# Mutating a minibinder against ribosomal protein uS8

The target is bacterial uS8, a protein of the small ribosomal subunit: MSMTDPLGDMLTRIRNGQRARKSSVAAPASRFRKSVLDVLVREGYIRGYEEVEVRKGVSELKIELKYHEGEPVISQIARVSTPGRRVYSGAKALPRVYNGLGISILSTPRGVMSDFEARQANVGGEVLCKVF

The starting binder has 70 residues: MLEELVEKLIEVFRSMGYEVSVLREDGIVYIRVFGRPAYRIDPNLTVITKEKGDKPIPLEEFIERVRREQ

The two are predicted to dock like this:
């Protein structure tokens, strides 16, 4: 099975895991996917992640999902920019996600960051996903 | 006063060792705390956060709740 959107695959695993009330989910490891998870940890959407070697030279990310009073902390997580349709935004044009209670995650020249961080750094980039 | 209470909340988070950033827009104060979801503080002295089920909480009460988390 080919994976044409590795980030989208990871986000789907997170979404499905939260809906199923799992404690963790696994996804293939990469620097890019770790960068997105770092934002999710920083913004309090997941408990954390660890890289686990599943065989020689092959690693997976064990992503620890977060719940508050039995309910998933992530209510919605959706891919925005995809390989088939890229989406970009400047810092000043970034809309607020869910009235300021959610975030967008961007790939910028200064790294992968949240929309709040991108506004503070006055950088734009590719809008990877939205999280609420 | 809103700004006085906002300063108190920021100091509570910082005393707990968190990094905090603040954004003010349209009379609303957004507080970002490293490792926690955002806090939206309205001019009517309430705070909303996903950590507390998205229900408005009086800001003074919320500050005391955060202090008790230590």

The target site includes helix residues Val41 to Glu43, Phe116, Arg119 and Gln120, loop residues such as Tyr45, Val73, Arg96 and Leu101, and strand residues such as Phe132.

All structures and outcomes here are model predictions, not experimental results. Each trial mutates the template, meaning the best binder so far, and is compared with it. The first template is the starting design, which cannot be placed reliably on the target.

## Trial 1: p.Phe34Tyr

Problem: If p.Phe34Tyr goes into the binder, is the complex more or less stable?

Solution: About equally stable, as predicted. This loop residue gains a hydroxyl, but the binder's placement stays uncertain. The template is unchanged.

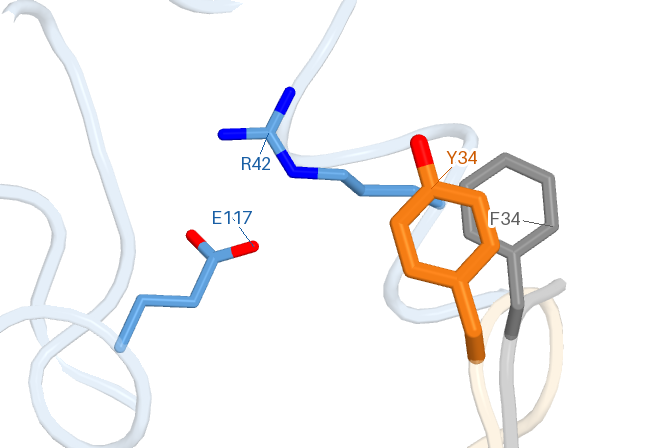
Mutation p.Phe34Tyr near target Arg42 and Glu117, with the old side chain gray, the new one orange and target residues blue. Throughout, dashed lines are the polar contacts of just the one model drawn; the text goes by what most predictions agree on, which may be fewer bonds.

## Trial 2: p.Tyr30Arg

Problem: Does p.Tyr30Arg help or hurt?

Solution: It hurts predicted binding and is dropped. A positive charge replaces an aromatic ring on the binder's second strand. Neither version docks reliably, so contacts cannot explain the loss.

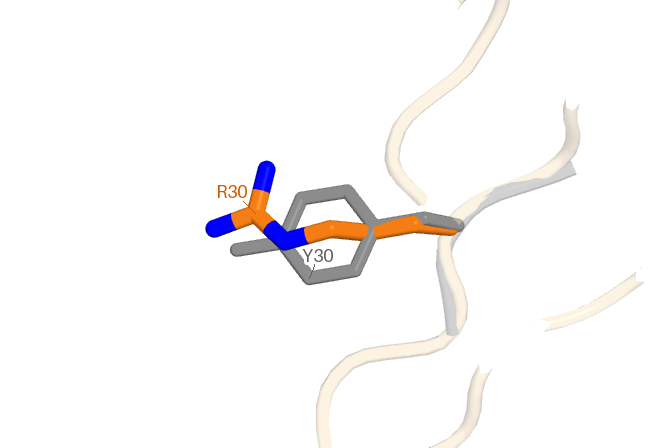
Mutation p.Tyr30Arg, with the old binder laid onto the new pose.

## Trial 3: p.Arg40Glu

Problem: Would p.Arg40Glu disrupt binding?

Solution: Yes, modelled binding is worse. The charge reverses on the binder's third strand, again with no trustworthy pose to interpret. The template keeps Arg40.

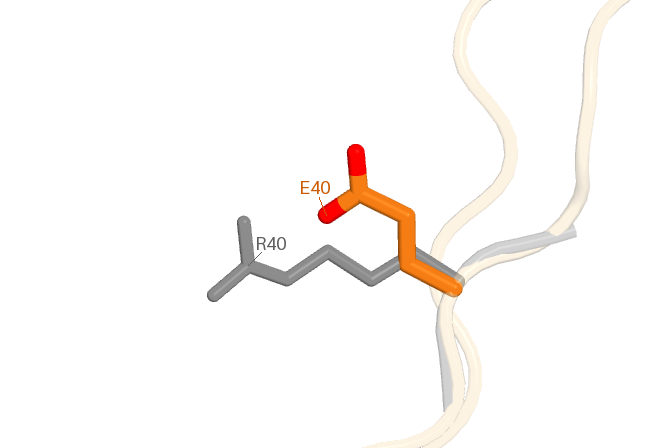
Mutation p.Arg40Glu, with the old binder superposed on the new pose.

## Trial 4: p.Asp54Leu

Problem: Plainly, does p.Asp54Leu help or harm binding?

Solution: It helps, in the prediction. The binder now takes a definite position, with its loop residue Leu54 against target Phe132. A nonpolar side chain probably suits that aromatic ring better than a carboxylate does. This variant becomes the template.

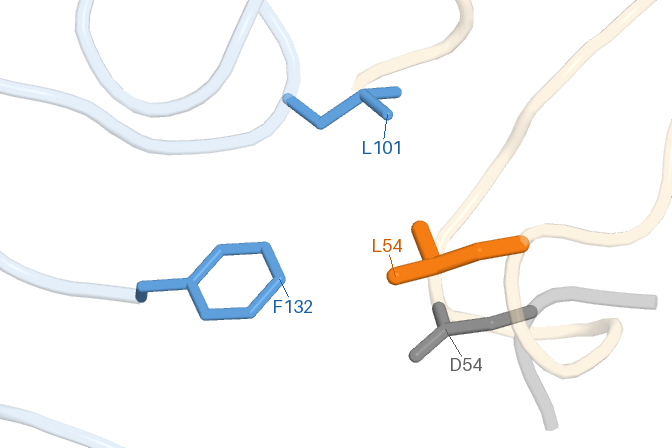
Mutation p.Asp54Leu with target Leu101 and Phe132.

## Trial 5: p.Arg40Ser and p.Ile48Trp

Problem: Do p.Arg40Ser and p.Ile48Trp weaken or strengthen the binder's grip?

Solution: They weaken the predicted grip and are discarded. In the template, Arg40 hydrogen-bonds to the backbone of target Asn99, and both Arg40 and fourth-strand Ile48 rest on target Leu101. The variant has no reliable placement. Serine may be too short or tryptophan too bulky, but their effects cannot be separated.

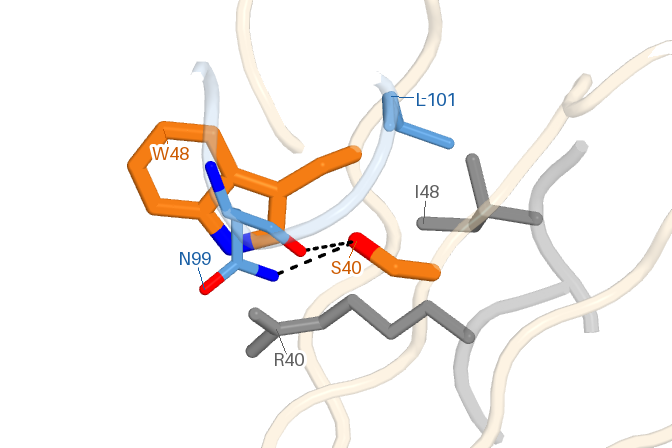
Mutations p.Arg40Ser and p.Ile48Trp with target Asn99 and Leu101.

## Trial 6: p.Phe34Pro

Problem: Does p.Phe34Pro compromise binding?

Solution: No, predicted binding is about the same. Binder Phe34 lies against target Arg42, which proline only grazes, and binder Lys50 loses its hydrogen bond to the backbone of target Phe132. Neither contact seems decisive here. The template stands.

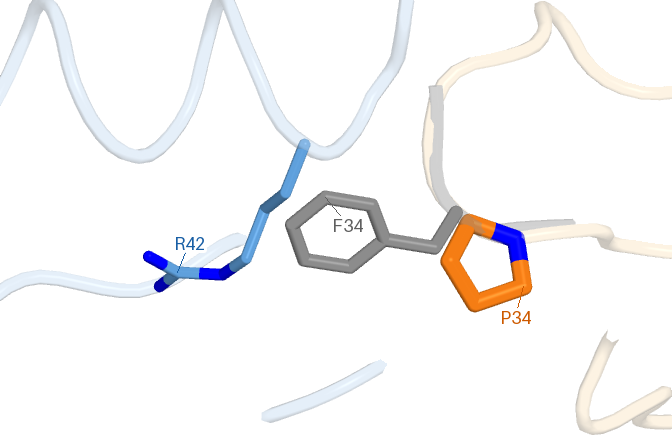
Mutation p.Phe34Pro with target Arg42.

## Trial 7: p.Ser21Tyr

Problem: With p.Ser21Tyr, is the complex more or less stable?

Solution: About equally stable in the model. On the binder's first strand, Ser21 brushes target Gln120, whereas tyrosine leans on target Phe116. This aromatic contact brings no net gain, and the template keeps serine.

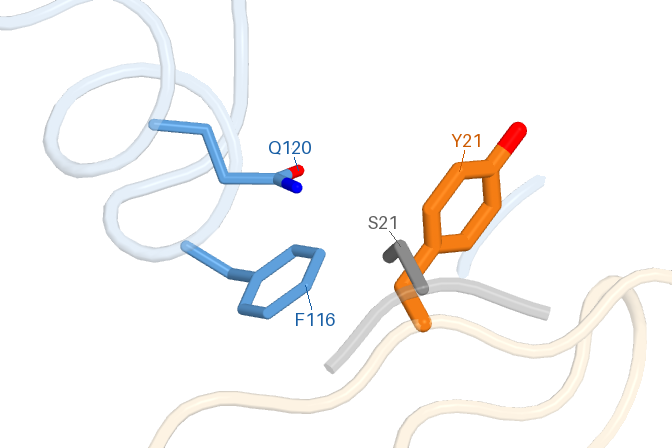
Mutation p.Ser21Tyr with target Phe116 and Gln120.

## Trial 8: p.Glu25Asp and p.Phe34Asp

Problem: Do p.Glu25Asp and p.Phe34Asp help or hurt?

Solution: Neither, by prediction, so the template stays. At binder position 25, on the first strand, the shorter acid preserves the salt bridge with target Arg96. Binder Asp34 hardly reaches target Arg42, again suggesting that the ring at 34 is dispensable.

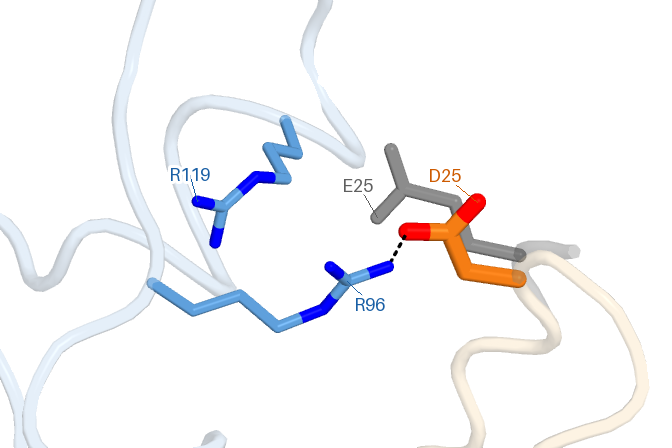
Mutation p.Glu25Asp with target Arg96 and Arg119.

## Trial 9: p.Ala38Glu

Problem: Would p.Ala38Glu disrupt binding?

Solution: Yes, predicted binding is severely disrupted. The binder's loop residue Ala38 lightly touches target Gly100 and Leu101, and with glutamate the binder no longer docks convincingly. A longer, charged side chain probably fits poorly against this largely nonpolar patch. Alanine stays.

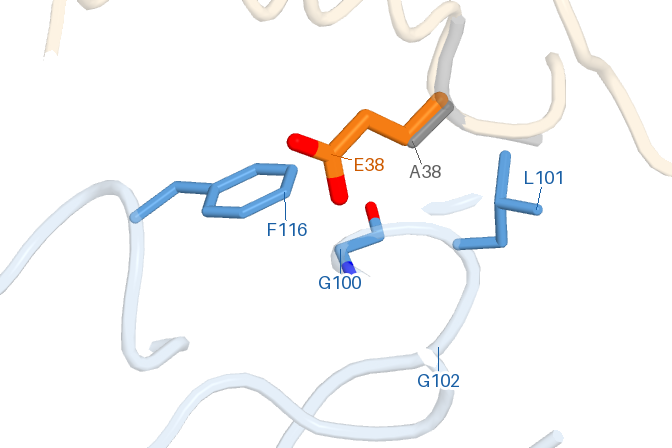
Mutation p.Ala38Glu, laid onto the earlier pose, with target Gly100, Leu101, Gly102 and Phe116.

## Trial 10: p.Leu23Gln and p.Phe34Thr

Problem: Put simply, do p.Leu23Gln and p.Phe34Thr help or harm binding?

Solution: They help greatly in the prediction, and both enter the template. On the binder's first strand, Leu23 only skims target Arg119. Gln23 hydrogen-bonds to target Arg96 and the Phe116 backbone, while fitting against Phe116, Arg119 and Gln120. Binder Thr34 has less contact with target Arg42 than phenylalanine does, and binder Ala38 settles onto target Leu101.

Glutamine's amide can donate and accept hydrogen bonds, which plausibly suits this partly polar surface. Neither mutation is tested alone, however, so the credit belongs to the pair.

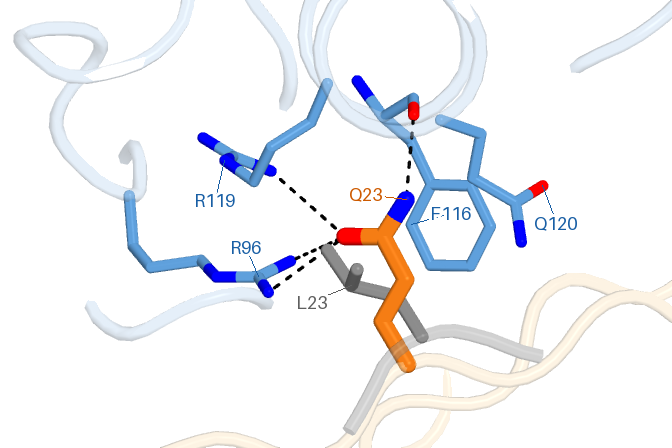
Mutation p.Leu23Gln with target Arg96, Phe116, Arg119 and Gln120.

## Trial 11: p.Glu25Gln

Problem: Does p.Glu25Gln weaken or strengthen the grip?

Solution: Neither; the computed grip is essentially unchanged. The salt bridge with target Arg96 becomes a hydrogen bond, so a neutral polar partner appears sufficient. The template retains Glu25.

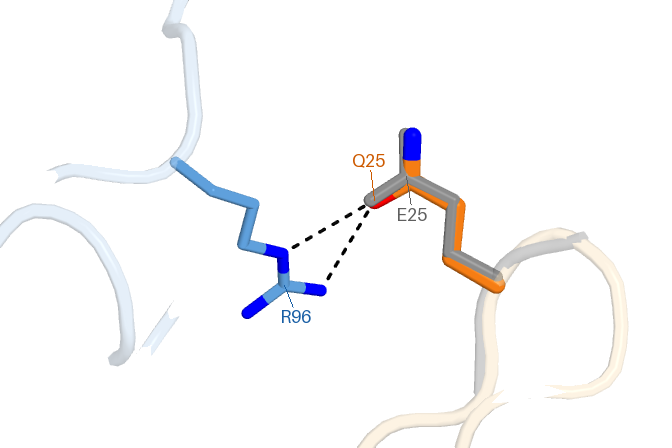
Mutation p.Glu25Gln with target Arg96.

## Trial 12: p.Gln23Phe and p.Arg36Met

Problem: Do p.Gln23Phe and p.Arg36Met compromise binding?

Solution: Yes, predicted binding is much worse, and neither is kept. Binder Phe23 rests on target Arg96 but lacks glutamine's hydrogen bonds and helix contacts. In the binder's loop, Met36 grazes target Glu43 and Gly44, as arginine does, and also Arg42.

Elsewhere, binder Tyr30 and Ala38 lose their packing against target Arg96 and Leu101, respectively, and binder Lys50 loses its hydrogen bond to target Phe132. Binder Pro37 gains contact with target Gly44, and binder Glu51 a salt bridge with target Lys66, but these evidently do not compensate.

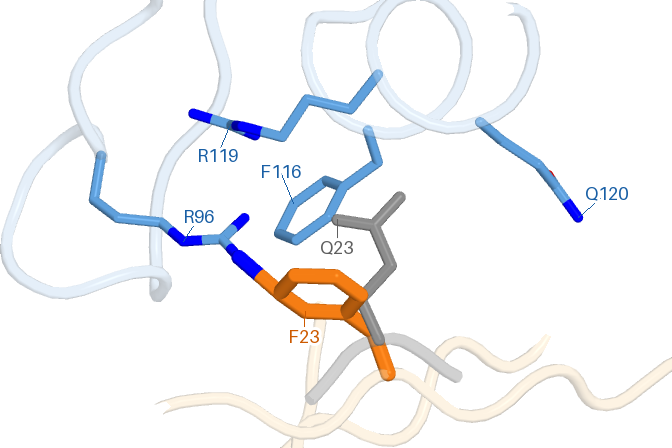
Mutation p.Gln23Phe with target Arg96, Phe116, Arg119 and Gln120.

## Trial 13: p.Ala38Pro and p.Ile48Thr

Problem: If p.Ala38Pro and p.Ile48Thr go in, is the complex more or less stable?

Solution: Less stable, as modelled, so the template holds. Binder Pro38 reaches target Tyr45, Ile103 and Phe116 as well as Leu101, and binder Thr48 keeps isoleucine's contact with Leu101. Binder Arg32 and Pro37 gain packing against target Glu43 and Gly44, while binder Ser21 and Gln23 lose it against target Phe116 and Gln120, respectively. The contacts do not readily explain the decline, though proline may strain the loop.

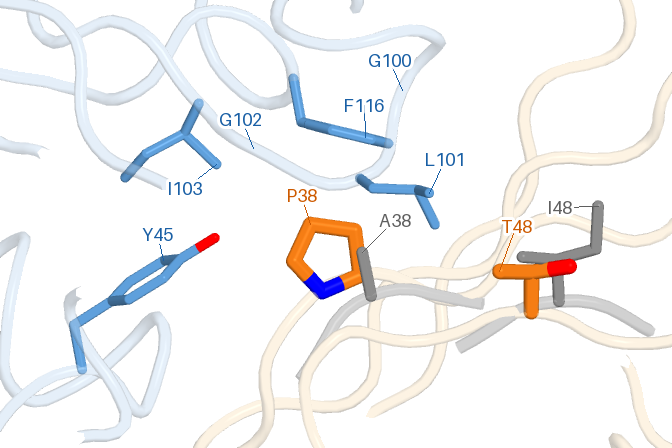
Mutations p.Ala38Pro and p.Ile48Thr with target Tyr45, Leu101, Ile103 and Phe116.

## Trial 14: p.Gln23Phe and p.Gly35His

Problem: Do p.Gln23Phe and p.Gly35His help or hurt?

Solution: They hurt predicted binding badly and are dropped. In the binder's loop, His35 keeps glycine's backbone hydrogen bonds to target Arg42 and Lys66, adding packing and a hydrogen bond with target Val41. Binder Phe23 again trades glutamine's network for simple contact with target Arg96. Two large losses share p.Gln23Phe, making it the likely cause, although it is not isolated.

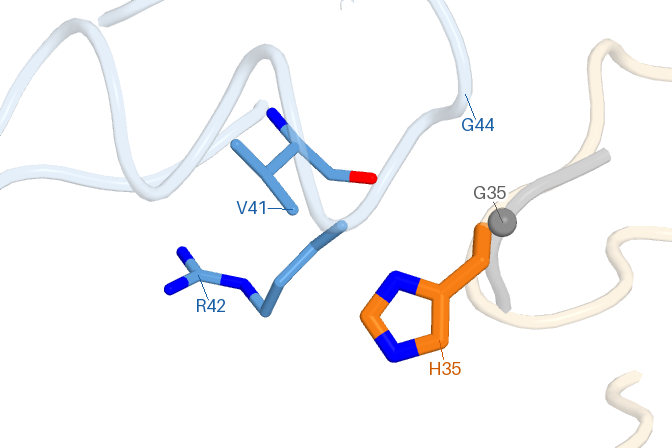
Mutation p.Gly35His with target Val41, Arg42 and Gly44.

## Trial 15: p.Pro37Leu

Problem: Would p.Pro37Leu disrupt binding?

Solution: No, it enhances predicted binding. The binder's loop residue Pro37 scarcely meets target Glu43, whereas leucine nestles against target Gly44, Tyr45 and Val73. Its branched side chain probably covers nonpolar surface beyond proline's reach. Leu37 joins the template.

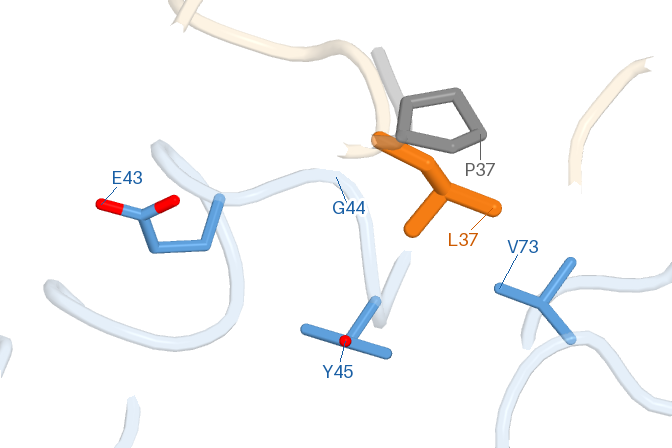
Mutation p.Pro37Leu with target Glu43, Gly44, Tyr45 and Val73.

## Trial 16: p.Thr34Ser and p.Ile48Thr

Problem: Plainly, do p.Thr34Ser and p.Ile48Thr help or harm binding?

Solution: Neither, really, in the prediction, and the template is unchanged. Its Thr34 now sits against target Arg42, which serine only brushes, while binder Thr48 maintains contact with target Leu101. Binder Arg32 and Arg40 gain packing against target Glu43 and Asn99, but binder Gln23 and Gly35 lose hydrogen bonds to target Arg119 and Lys66, respectively. Tolerance of Thr48 here suggests that Pro38 is the liability in trial 13.

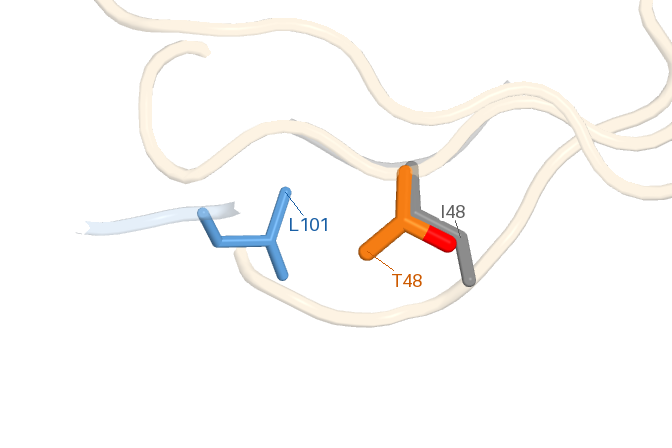
Mutation p.Ile48Thr with target Leu101.

## The resulting design

The best design comes from trial 15 and carries p.Leu23Gln, p.Phe34Thr, p.Pro37Leu and p.Asp54Leu. It is predicted to bind far better than the start, with a confidently modelled interface.

Its sequence is: MLEELVEKLIEVFRSMGYEVSVQREDGIVYIRVTGRLAYRIDPNLTVITKEKGLKPIPLEEFIERVRREQ

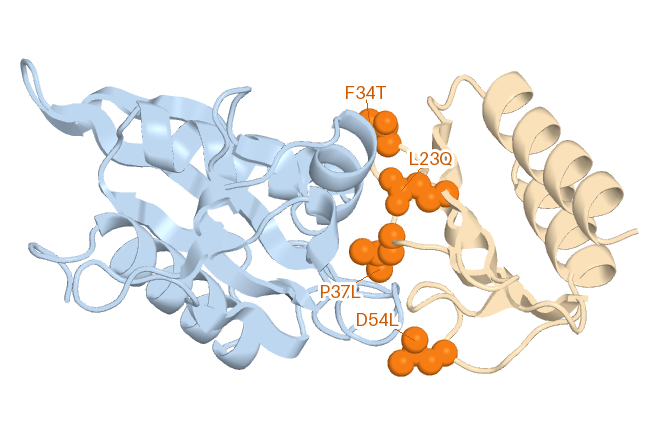
The whole final complex, with the target pale blue, the binder pale orange and side chains that differ from the start as orange spheres.

## What uS8 wants from a binder

The predictions favor leucines on two nonpolar patches: binder Leu37 against target Gly44, Tyr45 and Val73, and binder Leu54 against target Phe132. At binder position 23 they appear to favor a hydrogen-bonding side chain, with glutamine engaging target Arg96, Arg119 and the Phe116 backbone, though this evidence comes from paired mutations.

In support, binder Ala38 and Ile48 cover target Leu101, and binder Tyr30 lies on target Arg96 and Gly100. Binder Arg32 forms a salt bridge with target Glu43, while binder Gly35, Arg40 and Lys50 hydrogen-bond to the target's backbone. Binder position 25 accepts either acid or glutamine opposite target Arg96, position 21 takes serine or tyrosine, and position 34 tolerates varied side chains.

The predictions disfavor glutamate at binder position 38 strongly, and probably proline there and phenylalanine at 23. Arginine at 30 and glutamate at 40 also fare worse in the starting design. Extra contacts alone do not ensure better predicted binding, especially when existing hydrogen bonds are lost in exchange.